Interviewer: The site is a helical surface where leucines and isoleucines lie among lysines and glutamates, so a binder must cover greasy side chains while accommodating the charges beside them. The target is restriction endonuclease subunit S from Methanobrevibacter: MIKIQIKKLSEISEIYTGVRLNRLKDHNTSLKKVIKKISSEDILEYDYSIESVSNSINDKFISRKNDIIISLLDPGAICKLESEGLIIPMQFAIIRLHENYDADFIINLLKSDLFERELVKLTEGTGIRIIKSSYLKELKLPIPDFEKQQKTGELLSLIEKKIVLNTKIIELEKQAKKAILNKTLGGN

The starting design is a 64-residue minibinder: MKILKEIIKVYVEYAEVILEFLKALREWKKEDDDDDDDDDDDDDELIDEEYEFLKRYVKKLKKL

Co-folded model of the target and the binder:
């Protein structure tokens, strides 16, 4: 039987609100990528900051592989980062896991209906759809041992990848159907 | 037609992910199977058969 422990997110990770980026006044030439917009799958959009500004930013606000970020302004937008060196701005919270916590498992747990229900409980009575990072710290999660996290996380990540590819196949097949019909009817 | 080539490429990628999934599924089931080896014989054999079929299928798709 697998043992599951209830742990606070703050017990398994370091949690930061991203960095405040005010104005880009420096005239240096190099640019650094800033995360602008995410979905539940990936980073959708990037912004850019001047490199001299990015060099003054505390390293904790620079992405590391397997960081989990969540949009504080767009609840439900959460992803695991594959890329290092991205600036994470203040509209995101950074969840940086400690040793013995698997990022593939934790991201899937955070995307689950369990997380959504817990988040709704934390925002009840406010009418605000904004997530405060203090709410994340108190979030309680059921955590199995590390080996189970790793095997389950790998399986869930592969299922997610299958879902993404199936969605792409469906879209391409719709396009092929349309193209074949158009060609048959002498269209463009 | 480019769309048909793209579809084949995505099917190849999907089949490769299925191969990795079947491998991961077998390892995940081993974690839950302590001393009850007769219960999972049919499932393990089915996974192995699907794995070998998909390997051949992926090989054929890559030749297209």
């Amino acid at each position: 039987m697998i043992k599951i422990q209830i742990k606070k997110l703050s017990e398994i990770s370091e949690i930061y609100t991203g960095v405040r980026l005010n104005r880009l006044k420096d005239h240096n030439t190099s640019l650094k990528k800033v995360i602008k917009k995410i979905s539940s799958e990936d980073i959708l959009e990037y912004d850019y900051s001047i490199e001299s500004v990015s060099n003054s930013i505390n390293d904790k606000f620079i992405s590391r592989k397997n960081d989990i970020i969540i949009s504080l302004l767009d609840p439900g937008a959460i992803c695991k980062l594959e890329s290092e060196g991205l600036i994470i701005p203040m509209q995101f919270a950074i969840i940086r896991l400690h040793e013995n916590y698997d990022a593939d498992f934790i991201i899937n747990l955070l995307k689950s209906d369990l997380f959504e229900r817990e988040l709704v409980k934390l925002t009840e009575g406010t009418g605000i759809r904004i997530i405060k990072s203090s709410y994340l710290k108190e979030l309680k999660l059921p955590i199995p041992d590390f080996e189970k996290q790793q095997k389950t996380g790998e399986l869930l990540s592969l299922i997610e990848k299958k879902i993404v590819l199936n969605t792409k196949i469906i879209e391409l097949e719709k396009q092929a159907k349309k193209a074949i019909l158009n060609k048959t009817l002498g269209g463009n | 037609m480019k769309i048909l080539k793209e579809i084949i490429k995505v099917y190849v990628e999907y089949a490769e992910v299925i191969l990795e999934f079947l491998k991961a599924l077998r390892e995940w089931k081993k974690e839950d199977d302590d001393d009850d080896d007769d219960d999972d014989d049919d499932d393990d054999e089915l996974i192995d058969e699907e794995y070998e079929f998909l390997k051949r299928y992926v090989k054929k798709l890559k030749k297209l």

Designer: Its first helix runs along target residues 147 to 179. Every structure and binding outcome here is a prediction, with no experimental measurement behind it.

Interviewer: Each mutant is compared with its parent, the best design so far. For Y11K+E31L, which way does predicted binding move?

Designer: Upward: it is predicted to improve, and this becomes the parent. Binder Glu31 formed a salt bridge with target Lys151 but sat near the negative Glu147. Leu31 rests against both, and against target Lys148, plausibly replacing repulsion with nonpolar contact. Binder Lys11 keeps the tyrosine's contact with target Ile169 but loses its hydrogen bond to Glu173. Neither substitution can be credited alone.

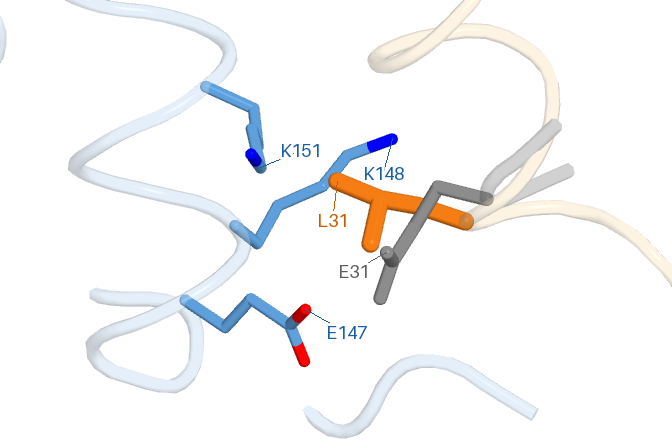
E31L, with the old side chain gray, the new one orange, and target Glu147, Lys148 and Lys151 blue. The close-ups each come from a single predicted structure, whose polar contacts are dashed; the discussion ignores those that don't recur across predictions.

Interviewer: Is the target expected to be bound less tightly after M1H+E6Q+K11M?

Designer: Yes, less tightly in the model, so the parent stays. Binder His1 loses the methionine's contacts with target Ala179 and Ile180, and binder Met11 only grazes target Ile169. Binder Gln6 still meets target Leu172. The hydrogen bond from binder Tyr14 to target Asn166 also disappears, so several small losses may add up.

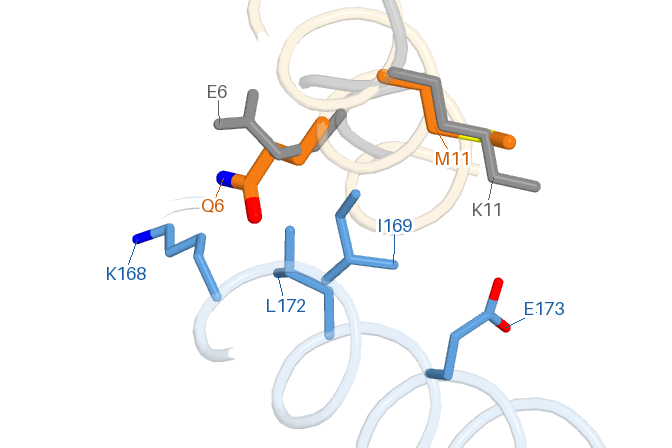
E6Q+K11M beside target Lys168, Ile169, Leu172 and Glu173.

Interviewer: Does K9E+Y14E leave predicted affinity intact?

Designer: Yes, predicted affinity is about the same, and the parent is kept. Binder position 9 has no lasting target contact either way. Binder Glu14 preserves the tyrosine's hydrogen bond to target Asn166 and its contact with Leu165, while exchanging Lys162 for Ile169. The aromatic ring appears dispensable.

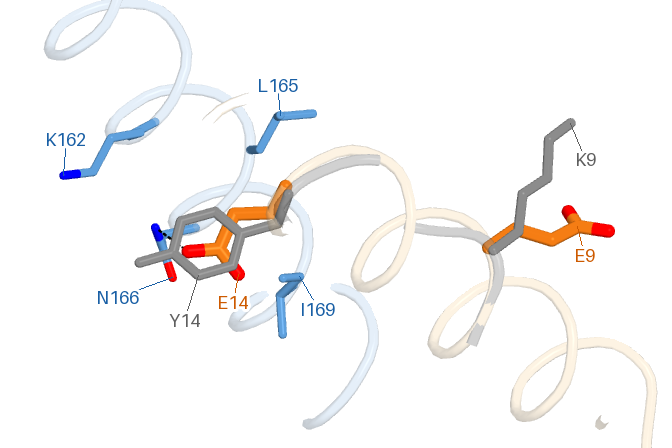
K9E+Y14E, shown with target Lys162, Leu165, Asn166 and Ile169.

Interviewer: Is I7Y+Y14S+A24H modelled as binding more tightly or more loosely than the parent?

Designer: Far more loosely, by prediction, and it is dropped. Binder Ser14 reaches only target Leu165, losing Lys162 and the Asn166 hydrogen bond. Binder Tyr7 and His24 gain hydrogen bonds to target Glu173 and Glu154 respectively, which evidently do not compensate. Serine may be too short, or the new rings may fit poorly.

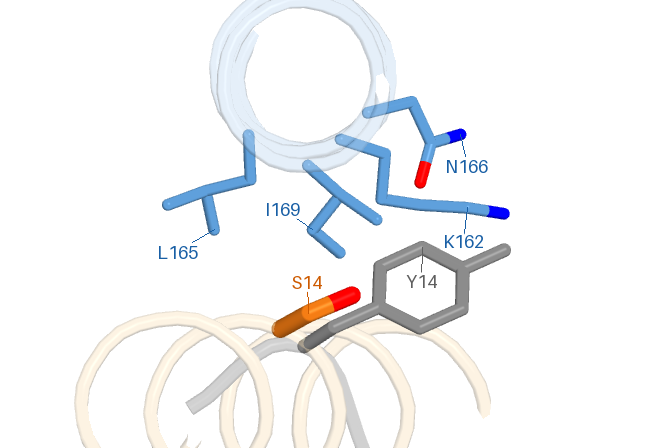
Y14S with target Lys162, Leu165, Asn166 and Ile169.

Interviewer: Would Y14E+I18S+A24V be a stronger or a weaker candidate?

Designer: Stronger, the prediction says, and it becomes the parent. Binder Glu14 keeps the hydrogen bond to target Asn166 and adds a salt bridge to Lys162. Binder Ser18 hydrogen-bonds to that same lysine, which isoleucine hardly reached. Binder Val24 extends beyond alanine's contact with target Glu154 to Leu155 and Leu158. Y14E brought no gain alongside K9E, so the benefit probably needs at least one of its new companions.

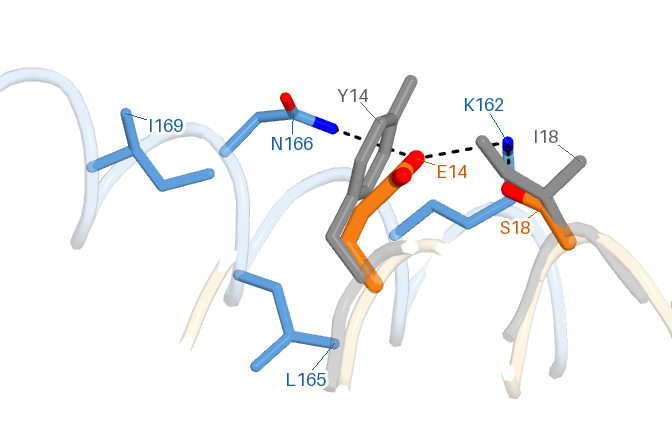
Y14E+I18S facing target Lys162, Leu165, Asn166 and Ile169.

Interviewer: Should I expect I7L+E13T+E20Q to boost binding?

Designer: No, expect no real change, and the parent stands. Binder Leu7 adds contact with target Ile169, and binder Thr13 still touches target Leu165. Binder Gln20 stays against target Leu158 while removing a negative charge near Glu154. These changes look helpful, and the contacts don't explain why nothing is gained.

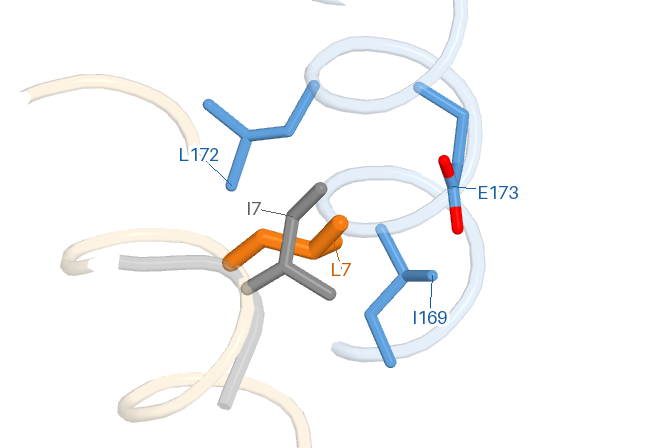
I7L beside target Ile169, Leu172 and Glu173.

Interviewer: For I3V+I7L, what is the direction of any computed change?

Designer: There is none to speak of in computed binding, so neither is kept. Binder Val3 retains target Gln175 and Ala176 and adds Leu172, while binder Leu7 again picks up target Ile169. This end of the helix seems to accept similar aliphatic side chains interchangeably.

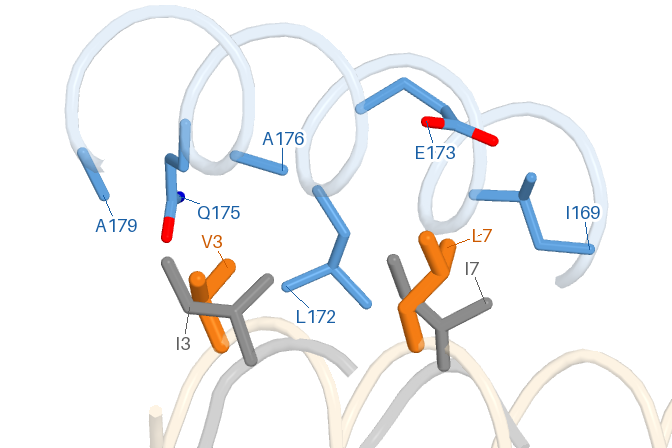
I3V+I7L with target Ile169, Leu172, Glu173, Gln175, Ala176 and Ala179.

Interviewer: Will the modelled hold on the target loosen after K11E+W28F+D33H?

Designer: Yes, it is predicted to loosen, and the parent remains. Binder Phe28 covers the same residues as tryptophan but has no ring NH, and the hydrogen bond to target Thr152 goes. Binder Glu11 brings a negative charge near target Glu173. Either could hurt. In the binder's loop, His33 gives up only a glancing contact with target Met1.

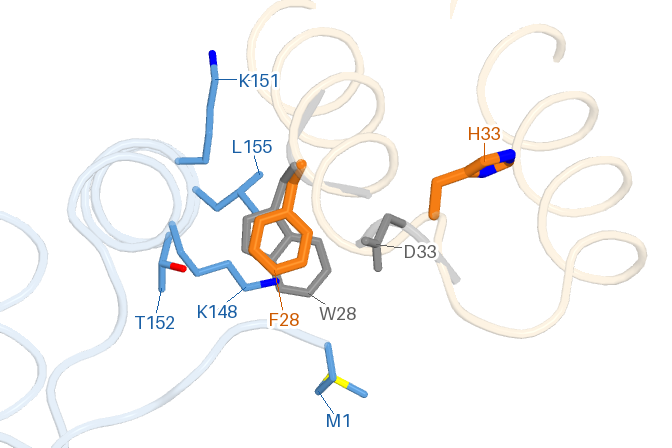
W28F+D33H with target Met1, Lys148, Lys151, Thr152 and Leu155.

Interviewer: Does predicted affinity survive I3V+L31N intact?

Designer: No, predicted affinity drops, so the mutant is set aside. Binder Asn31 keeps target Lys151 but loses Glu147 and Lys148, and binder Glu27 loses its salt bridge to target Lys151. Binder Val3 trades target Gln175 for Leu172. Since I3V was tolerated earlier, the likelier cause is polar asparagine, which is less suited than leucine to the carbon stems of those charged side chains.

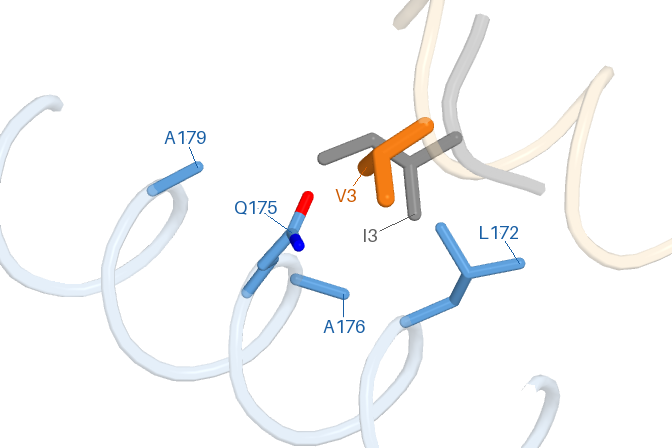
I3V near target Leu172, Gln175, Ala176 and Ala179.

Interviewer: Is E6K+E20R+K59E predicted to bind more tightly or more loosely than the parent?

Designer: Neither; it is predicted to bind about as well, and the parent stays. Binder Lys6 loses a salt bridge to target Lys168, while binder Arg20 gains one to target Glu154. Each keeps its contact with a target leucine. Position 59, on the binder's second helix, makes no stable target contact. The bridges may cancel, or both may matter little.

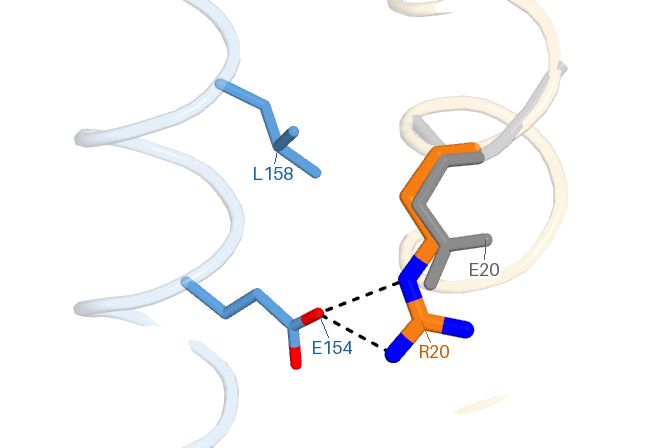
E20R beside target Glu154 and Leu158.

Interviewer: Would K11F+S18Q+V24Y make a stronger or a weaker candidate?

Designer: Much weaker, according to the prediction, and it is discarded. Binder Tyr24 loses valine's contact with target Leu155. Binder Phe11 still meets target Ile169, and binder Gln18 still hydrogen-bonds to target Lys162. Both mutants with a ring at position 24 fare very badly, suggesting limited room there, although both carry other substitutions.

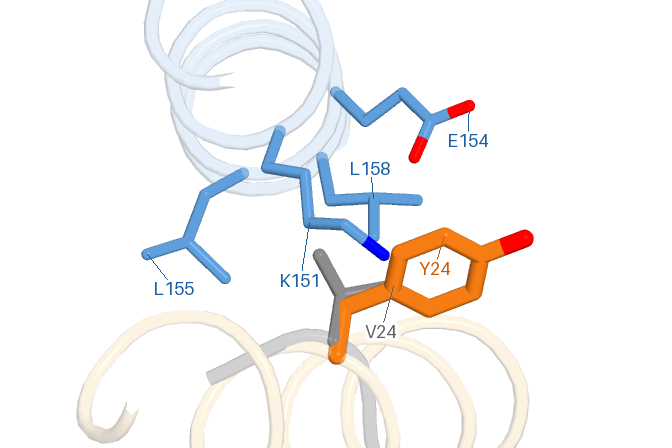
V24Y among target Lys151, Glu154, Leu155 and Leu158.

Interviewer: Should I expect a boost from E6D+L25I?

Designer: No, expect about the same binding, with the parent retained. The shorter binder Asp6 loses the salt bridge to target Lys168 but still touches Leu172. Binder Ile25 meets target Leu155 just as leucine did. With no new bridge to offset the loss, this suggests the Lys168 pairing contributes little.

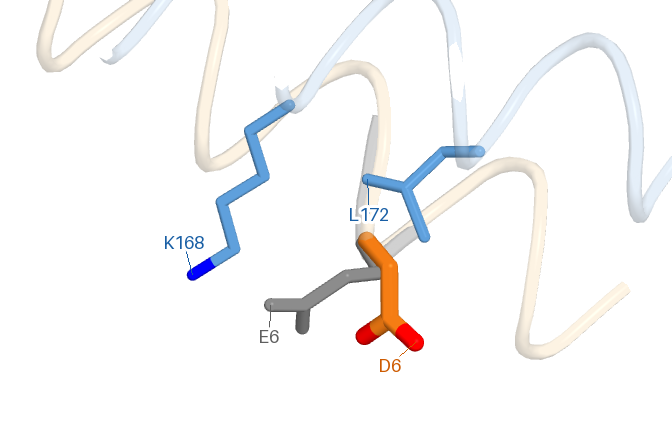
E6D beside target Lys168 and Leu172.

Interviewer: Which way does predicted binding move with I3V+E6K+E20Q?

Designer: It stays about level in the prediction, and the parent is unchanged. Binder Val3 shifts from target Gln175 to Leu172, binder Lys6 forfeits the bridge to target Lys168, and binder Gln20 removes the like charge near target Glu154. Binder Asp32 also gains a bridge to target Lys148. Positions 6 and 20 again seem tolerant of charge changes.

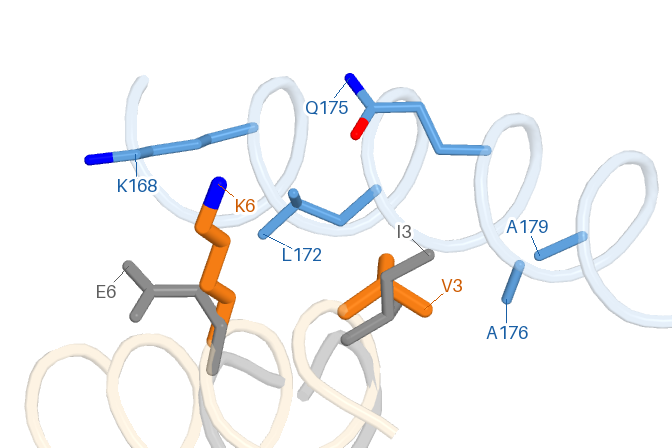
I3V+E6K with target Lys168, Leu172, Gln175, Ala176 and Ala179.

Interviewer: Is the target expected to be held less tightly after M1K+E13G+E20D?

Designer: Yes, less tightly as modelled, so none is carried forward. Binder Gly13 has no side chain and nearly loses target Leu165, which both glutamate and threonine reached. Glycine also tends to destabilize helices, making it the main suspect. Binder Asp20 still touches target Leu158, and binder position 1 has no lasting contact before or after.

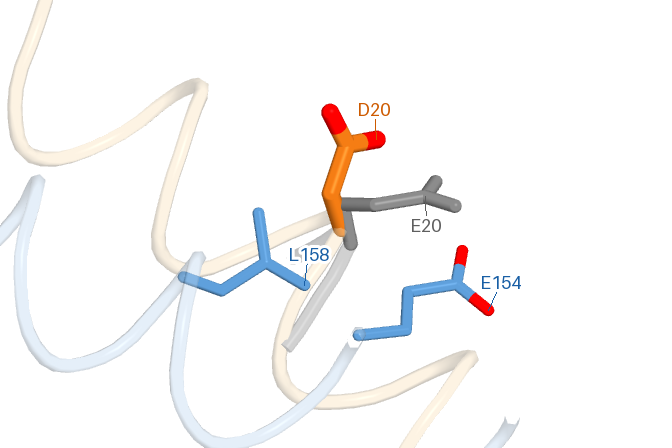
E20D beside target Glu154 and Leu158.

Interviewer: Does K2S+F21Y+D32F leave predicted affinity where it is?

Designer: No, predicted affinity actually increases, and this becomes the parent. Binder Asp32 only brushed target Ile2, whereas Phe32 lies against both Ile2 and Lys148, plausibly extending the nonpolar interface. Binder Tyr21 keeps target Leu155, Ile159 and Lys162 but loses Leu158, and binder Ser2 stays out of the interface. The contacts point to Phe32, though no mutant isolates it.

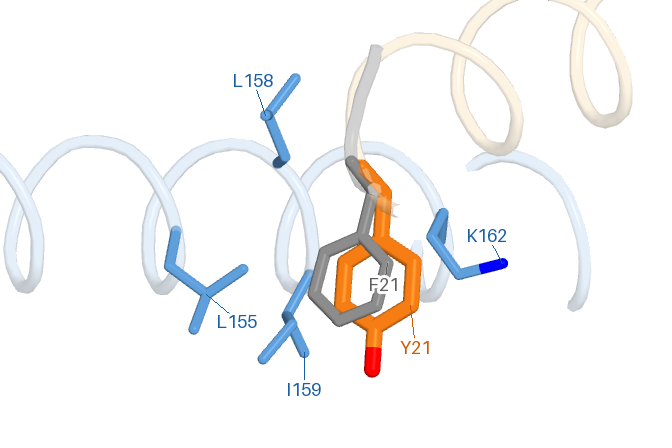
F21Y against target Leu155, Leu158, Ile159 and Lys162.

Interviewer: Which design is best overall?

Designer: That one, carrying K2S+Y11K+Y14E+I18S+F21Y+A24V+E31L+D32F. It is predicted to bind far better than the start, with a confidently modelled interface. Its sequence is: MSILKEIIKVKVEEAEVSLEYLKVLREWKKLFDDDDDDDDDDDDELIDEEYEFLKRYVKKLKKL

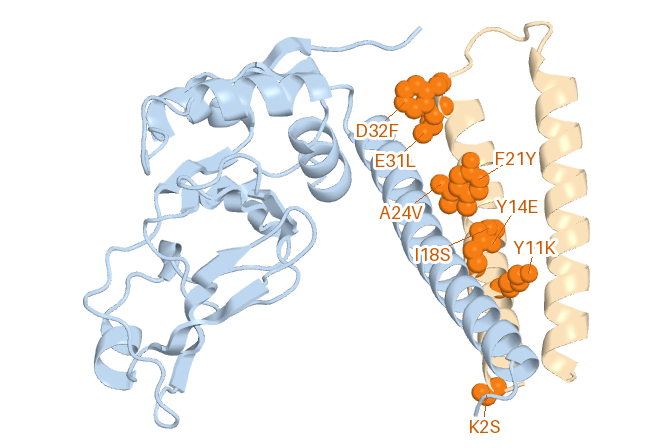
The whole final complex, with the target pale blue, the binder pale orange and side chains that differ from the start as orange spheres.

Interviewer: What does this target want from a binder?

Designer: The predictions favor a long helix with a nonpolar face. Binder Ile3, Ile7, Val10, Val17, Tyr21, Val24 and Leu25 follow the target's greasy stripe from Ala176 back to Leu155. Binder Trp28 adds a hydrogen bond to target Thr152, and hydrophobic side chains at binder positions 31 and 32 cover target Glu147, Lys148, Lys151 and Ile2. In the middle, the favored partners are polar: binder Glu14 and Ser18 for target Lys162, with Glu14 also bonding to target Asn166.

Charge at binder positions 6 and 20 seems flexible, as does the choice among similar aliphatic residues at 3, 7 and 25. The predictions argue against rings at 24, serine at 14, glycine at 13, asparagine at 31, phenylalanine at 28 and glutamate at 11. Each of those warnings is an inference, because each substitution came with others.